The target was the CRISPR-associated endoribonuclease Cas2 from Alphaproteobacteria.

Target sequence: MWIFVMFDLPVDTKAHAREATKFREFLLDQGFEKSQFSVYARFCNGKEQFETYMRRIEANLPQRGDIHVLSFTDRQYENIVRFSGQRKRRPKKNPDQLALF

Starting minibinder sequence: SEIEKALITAALLVYALEENPYVTEEELEEAYRSAERFVEAAEKVREPNSPEFREAQRLHDAFVKLVMRLLRRAEERKRAAQ

Folding the sequences together gives this model.
Amino acid sequence: MWIFVMFDLPVDTKAHAREATKFREFLLDQGFEKSQFSVYARFCNGKEQFETYMRRIEANLPQRGDIHVLSFTDRQYENIVRFSGQRKRRPKKNPDQLALF
Amino acid sequence: SEIEKALITAALLVYALEENPYVTEEELEEAYRSAERFVEAAEKVREPNSPEFREAQRLHDAFVKLVMRLLRRAEERKRAAQ
């Protein structure tokens, strides 16, 4: 199971910037990895561990900004990775397919 | 690579929108267009930290922010329907 964390936090003041930094550092301390494309991700062994990380995130939310947490099963992730590994254009548009290639 | 991870991430985010019954067809089309702009920019990248890489980052950031807005709207619709 994979956890993705996306957020858009204000950095317009020093106080807001400190809060944003604190939240990013918290995610890193919990073993999340940041891509250079602003998404934090972590693997979980199961639903119990996912719920533990969710409670920790909820306890450490900044006061301002938007935060979204998504989860994907190993099967959902593997299906996406397999299609992306082919690196080919999809022949037809399909809303439930990898139309991005 | 970082571009490959970003392409996988974008595909997963599009999939999450597609599976959400409270995301409209118009919103999905908007997300596809934004994702396509990112993918087109990503195809031009040859080196990390190049101008092409920075443009791909900008477009990916814009796409992620769009996804976040659409998921928030979808959650509001879901709560209104309960």
């Amino acid at each position: 199971m994979w956890i993705f964390v996306m957020f858009d936090l204000p950095v317009d003041t020093k106080a807001h910037a400190r809060e944003a930094t604190k939240f990013r550092e918290f995610l890193l301390d919990q073993g999340f990895e940041k891509s250079q494309f602003s998404v934090y991700a972590r693997f979980c062994n199961g639903k119990e561990q996912f719920e533990t990380y969710m409670r920790r995130i909820e306890a450490n939310l900044p006061q301002r900004g938007d935060i979204h947490v998504l989860s994907f099963t190993d099967r959902q992730y593997e299906n996406i990775v397999r299609f992306s590994g082919q690196r080919k254009r999809r022949p037809k548009k399909n809303p439930d397919q990898l139309a991005l290639f | 690579s970082e571009i490959e991870k970003a392409l996988i991430t974008a595909a997963l985010l599009v999939y999450a929108l597609e599976e959400n019954p409270y995301v409209t067809e118009e919103e999905l089309e908007e997300a596809y267009r934004s994702a396509e702009r990112f993918v087109e920019a990503a195809e031009k990248v040859r080196e990390p930290n190049s101008p092409e890489f920075r443009e791909a980052q900008r477009l990916h950031d814009a796409f992620v922010k769009l996804v976040m807005r659409l998921l928030r709207r979808a959650e509001e619709r879901k709560r209104a329907a309960q």

All structures here were modelled, and every effect on binding is a prediction rather than a measurement.

## Variant 1: p.Leu13Thr

Leu13, in the binder's first helix, packed against target Met6. With threonine there, predicted affinity was lower than for the starting design, which remained the running best. No reliable pose emerged, but a shorter, more polar side chain probably covered the methionine poorly.

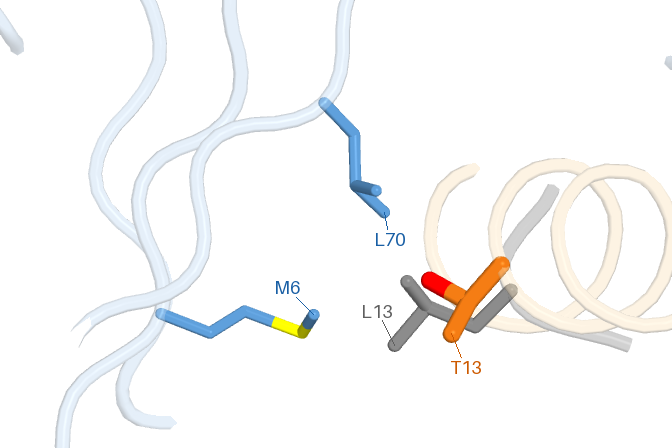
The site of p.Leu13Thr near target Met6 and Leu70, with the old side chain in gray, the new one in orange and target residues in blue. The close-ups each come from a single predicted structure, whose polar contacts are dashed; the description keeps to bonds found in a majority of the models.

## Variant 2: p.Leu12Asn

The neighboring binder residue, Leu12, sat among target Phe4, Phe72, Tyr77 and Ile80. Asparagine scored far below the running best. The complex could not be modelled with confidence; burying an amide in this largely aromatic pocket would likely cost hydration with little in return.

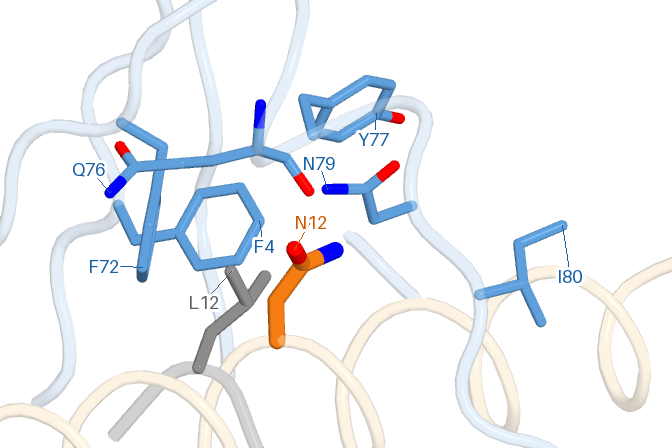
The p.Leu12Asn site with target Phe4, Phe72, Tyr77 and Ile80.

## Variant 3: p.Met68Trp

Met68, in the binder's third helix, lay against target Met6, Phe7, Asp66 and His68, and its backbone hydrogen-bonded to that histidine. Predicted affinity decreased sharply with tryptophan. The pose was uncertain, though a rigid indole may not fit where a flexible methionine did.

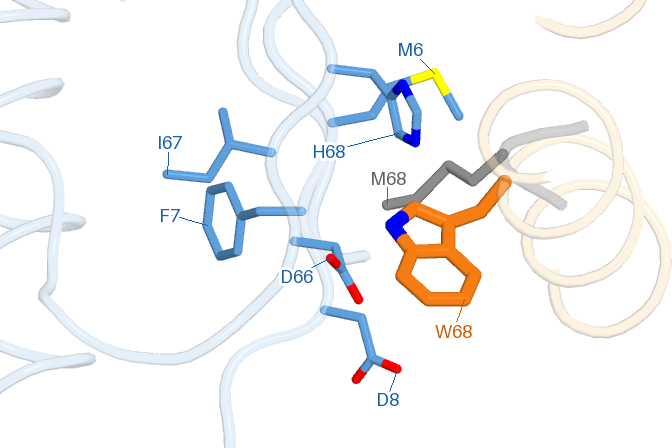
Target Met6, Phe7, Asp66 and His68 around p.Met68Trp.

## Variant 4: p.Met68Ala

This mutation cut the same methionine, with its contacts to target Met6, Phe7, Asp66 and His68, back to a methyl group. The variant was predicted to bind far worse and gave no dependable pose. Alongside tryptophan, this suggested a site that needed filling but restricted the shape of what filled it.

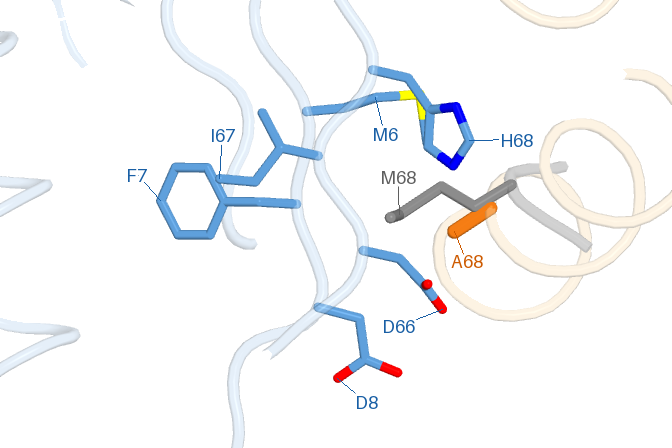
The p.Met68Ala site with target Met6, Phe7, Asp66 and His68.

## Variant 5: p.Tyr32Arg

Tyr32, in the binder's second helix, hydrogen-bonded to the backbone of target Pro95. The arginine variant scored above the starting design and became the running best. Arg32 made no persistent contact with the target, so the contacts did not explain the gain.

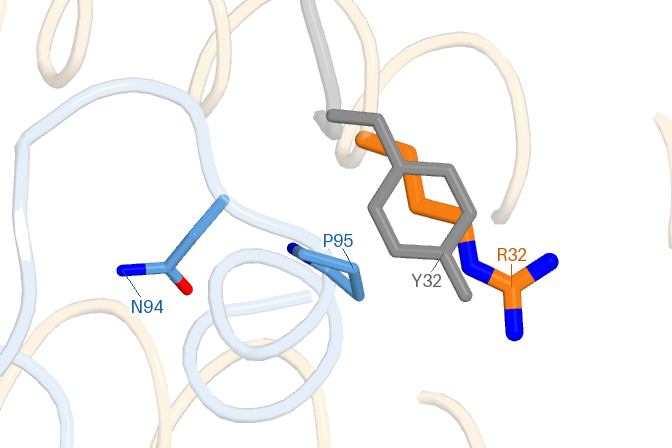
Target Asn94 and Pro95 beside p.Tyr32Arg.

## Variant 6: p.Lys65Met

Lys65, in the third helix, rested against target Asp8. Methionine was inferior by the score to the Arg32 running best. It still touched Asp8, while binder Glu2 and Gln57 lost their hydrogen bonds to the backbone of target Gln36 and binder Thr9 gained one to target Ser35. Removing a positive charge beside an aspartate was a plausible cost, although no salt bridge had been modelled there.

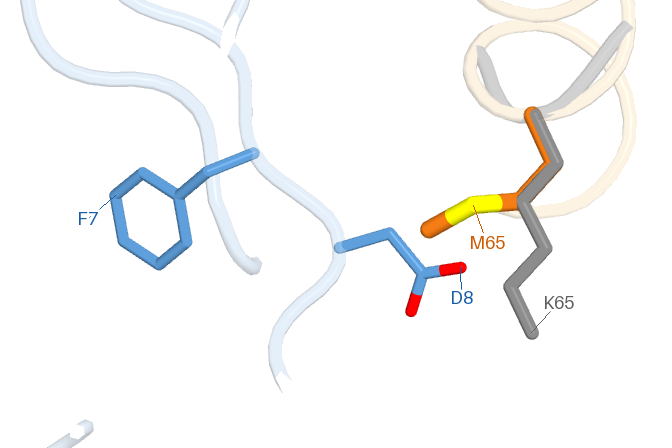
The p.Lys65Met site near target Phe7 and Asp8, with the old binder overlaid on the new pose.

## Variant 7: p.Ala16Ile

Ala16, in the first helix, touched target Phe72. Predicted affinity decreased with isoleucine. The new side chain also met Phe72, but binder Tyr15 lost both its packing on that ring and its hydrogen bond to target Gln76. The extra bulk probably disturbed a close fit.

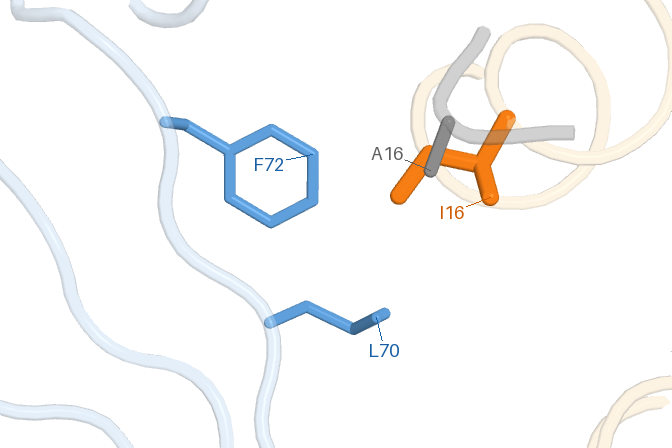
Target Leu70 and Phe72 facing p.Ala16Ile.

## Variant 8: p.Ala10Glu

Binder Ala10 only grazed target Phe101. With glutamate, the design was predicted to bind worse. Glu10 found no lasting partner, and binder Gln57 lost its hydrogen bond to the target Gln36 backbone. A carboxylate may have been a poor neighbor for the phenyl ring.

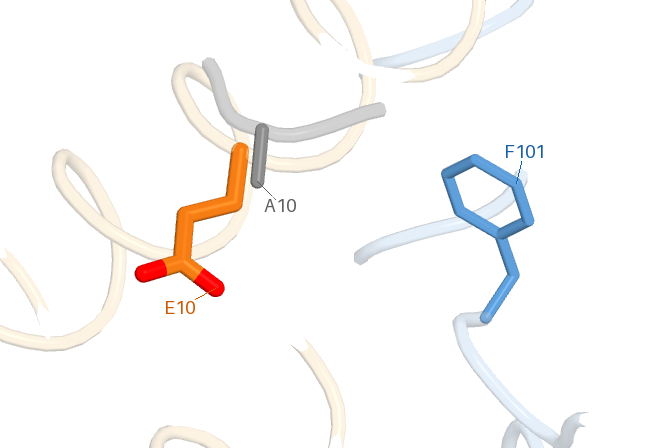
The p.Ala10Glu site beside target Phe101.

## Variant 9: p.Met68Ala

Alanine was tried again, now with Arg32 present, in place of the methionine that contacted target Met6, Phe7, Asp66 and His68. Predicted affinity was much lower than for the running best. Again no trustworthy pose emerged, consistent with the loss of important packing in either background.

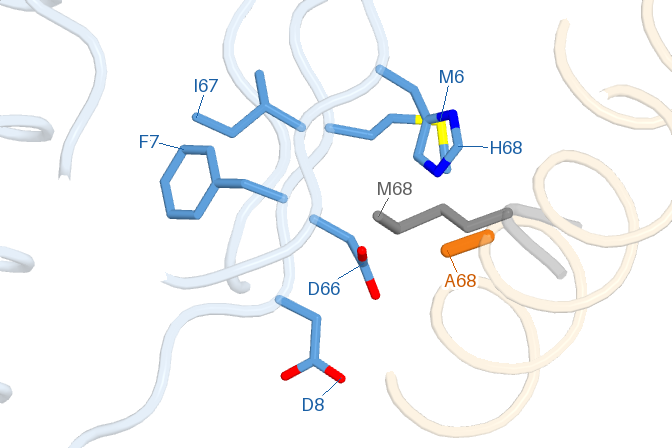
Target Met6, Phe7, Asp66 and His68 surrounding p.Met68Ala.

## Variant 10: p.Thr9Trp

Thr9, in the first helix, packed against target Phe4 and Val39. Tryptophan scored about level with the running best and was not retained. It kept both contacts, reached target Ser35 and Ala41, and hydrogen-bonded to target Tyr77. There was apparently room for the ring, but its added contacts brought no net predicted benefit.

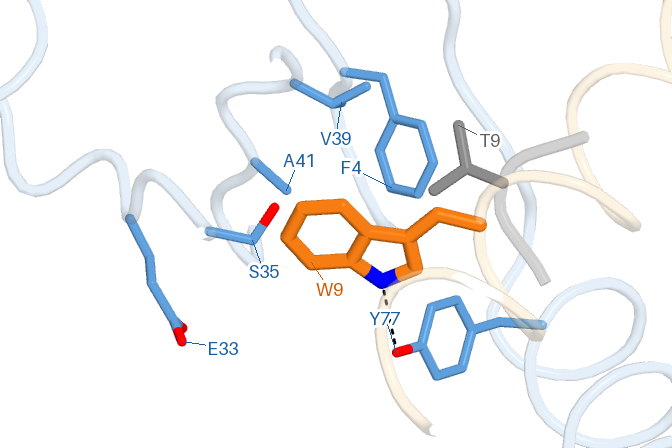
The p.Thr9Trp site among target Phe4, Ser35, Val39, Ala41 and Tyr77.

## Variant 11: p.Ile8Met

Binder Ile8 leaned on target Val81. The methionine variant scored below the running best. Met8 preserved that contact, but binder Tyr15 no longer packed on target Phe72. The stiffer, branched isoleucine may have seated the first helix better.

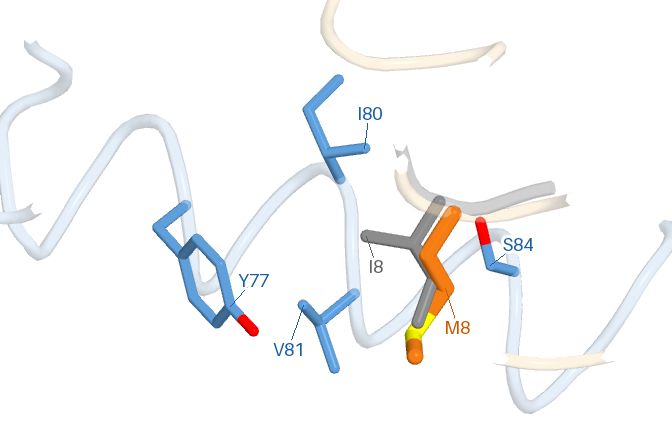
Target Tyr77, Ile80, Val81 and Ser84 near p.Ile8Met.

## Variant 12: p.Glu43Met

Glu43, in the second helix, had no consistent contact with the target. Predicted affinity was lower with methionine. Met43 made none either, leaving the result unexplained by contacts; the loss of negative charge near the target's basic tail was one possibility.

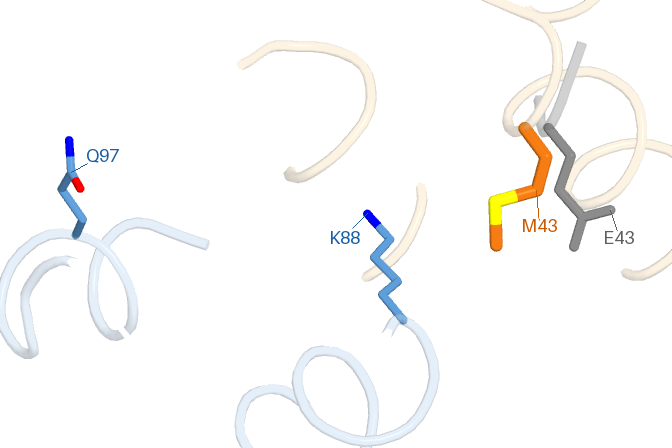
The p.Glu43Met site with target Lys88 and Gln97.

## Variant 13: p.Phe38Tyr

Phe38, also in the second helix, packed against target Phe37. Predicted affinity increased with tyrosine, and this variant, carrying Arg32 and Tyr38, became the running best. Tyr38 hydrogen-bonded to target Gln36 in place of the ring contact. Binder Thr9 and His60 also met Gln36 as binder Glu2 let go of it, and binder Ala16 reached target Leu70. The added hydroxyl probably suited this polar edge of the site.

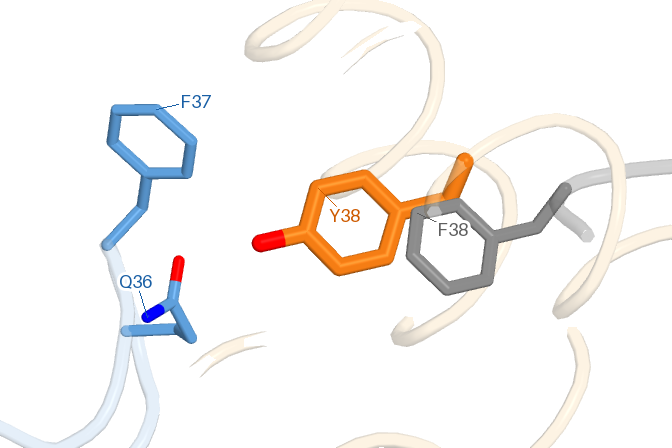
Target Gln36 and Phe37 next to p.Phe38Tyr.

## Variant 14: p.Leu7Tyr/p.His60Phe

Leu7, in the first helix, brushed target Ser84 and Phe101, while His60, in the third, packed against target Gln36, Phe37 and Ser38. The double mutant was superior by the score and became the running best, keeping Arg32 and Tyr38.

Tyr7 packed on target Ser84, Leu100 and Phe101 and hydrogen-bonded to the Leu100 backbone. Phe60 kept target Gln36 and Phe37 and exchanged Ser38 for Val39. Binder Arg32 gained a hydrogen bond to the target Phe101 backbone, and binder Tyr38 picked up packing on target Phe37. A firmer hold on the target's tail or a more hydrophobic fit around its Phe37 could have helped, but neither mutation was tried alone.

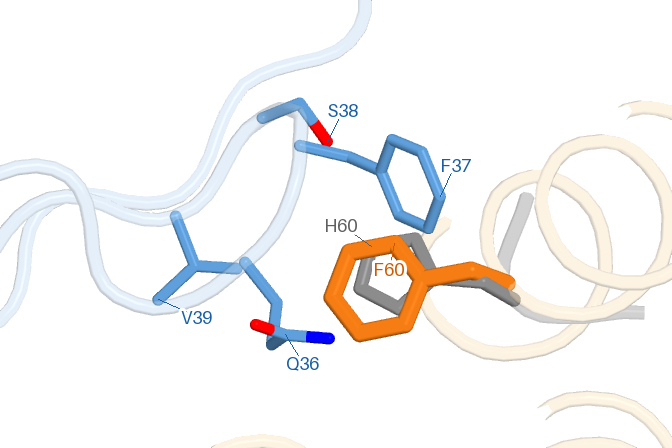
The p.His60Phe site with target Gln36, Phe37, Ser38 and Val39.

## Variant 15: p.Ala6Val

Binder Ala6 made only glancing contact with target Gln36. Valine left predicted affinity essentially unchanged and was not carried forward. Its contact was just as marginal. Binder Glu4 gained a salt bridge to target Lys88 while binder Glu18 lost one to target Arg90, so shifts elsewhere may have cancelled out.

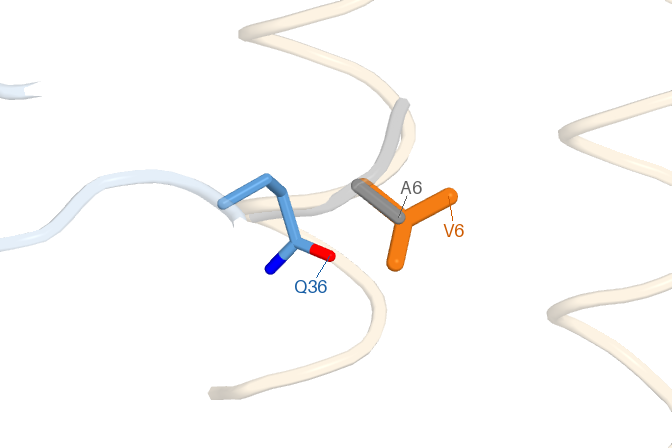
Target Gln36 beside p.Ala6Val.

## Variant 16: p.Val39Thr

Val39, in the binder's second helix, packed against target Phe101. The threonine variant was predicted to bind worse. The pose shifted and Thr39 held no stable contact. Binder Tyr7 lost its packing on target Leu100, binder Ala10 lost target Phe101, and the salt bridge from binder Glu18 to target Arg90 broke. Swapping a methyl for a hydroxyl likely spoiled the hydrophobic seat for the target's terminal ring.

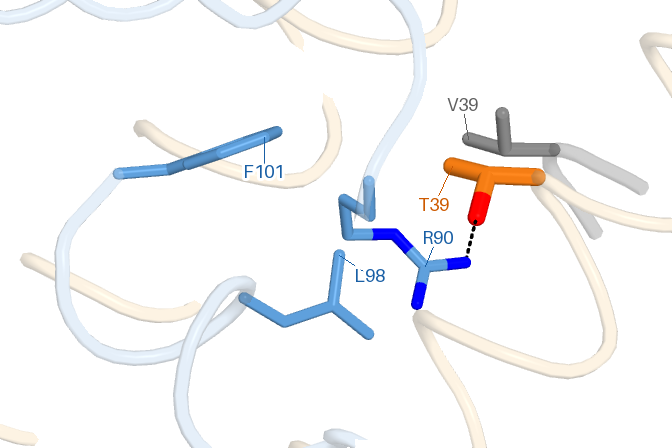
The p.Val39Thr site with target Arg90, Leu98 and Phe101.

## Variant 17: p.Ala16Leu

In the running best, binder Ala16 contacted both target Leu70 and Phe72. Leucine scored far below it. Leu16 kept both contacts, while packing changed elsewhere, with binder Met68 trading target Ile67 for Asp8. As with isoleucine, the likely problem was too much bulk where the helix lay close to the target, although the contacts alone did not explain the size of the drop.

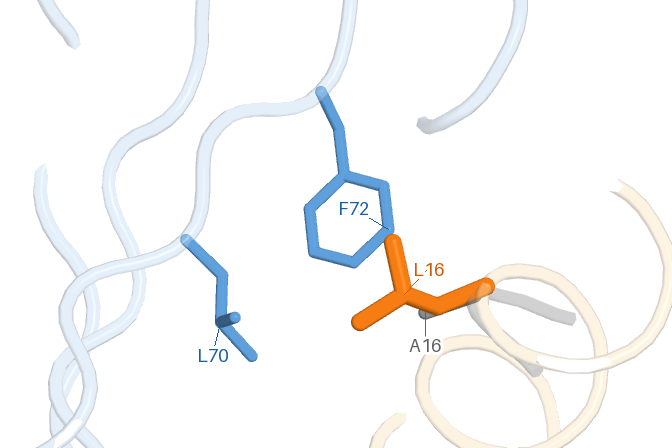
Target Leu70 and Phe72 opposite p.Ala16Leu.

## The final design and the target's preferences

The best design overall was variant 14, carrying p.Leu7Tyr/p.Tyr32Arg/p.Phe38Tyr/p.His60Phe. It was predicted to bind far better than the starting design, and its interface was modelled with confidence.

Final sequence: SEIEKAYITAALLVYALEENPYVTEEELEEARRSAERYVEAAEKVREPNSPEFREAQRLFDAFVKLVMRLLRRAEERKRAAQ

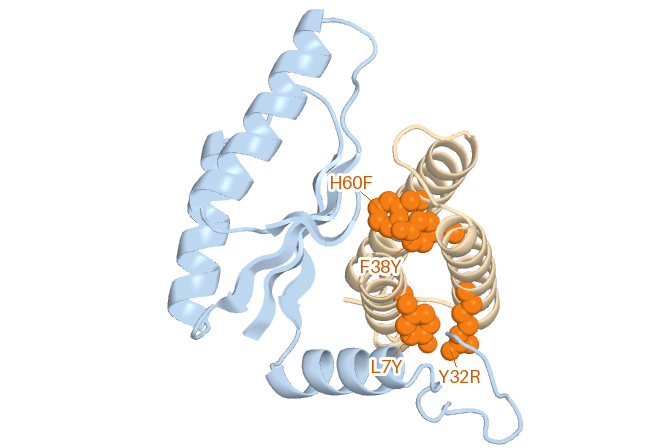
The final complex, with the target in pale blue, the binder in pale orange and the side chains that differ from the start as orange spheres.

The predictions favored a closely fitted hydrophobic core. Binder Leu12, in the pocket of target Phe4, Phe72, Tyr77 and Ile80, and binder Met68, beside target Met6 and His68, were especially sensitive to replacement. Binder Leu13 on target Met6 and Ile8 on target Val81 also outscored their substitutes, and position 16 did best as a small alanine against target Leu70 and Phe72.

Around target Gln36 and Phe37, the predictions favored a hydrogen-bonding tyrosine at binder position 38. They favored a nonpolar seat for target Phe101, including binder Ala10 and Val39, and supported Tyr7 and Phe60 as a pair. Among the binder's charged residues, they preferred Lys65 near target Asp8 and, for less clear reasons, Arg32 and Glu43. The final model also had salt bridges from binder Glu18, Glu19 and Arg72 to target Arg90, Lys93 and Asp66 respectively, though those binder positions were never varied.

The predictions argued against polar or charged replacements at binder positions 10, 12, 13 and 39, added bulk at 16, and either a much smaller or a much bulkier residue at 68. Larger side chains at 6 and 9 were tolerated without predicted gain, even when they touched more of the target.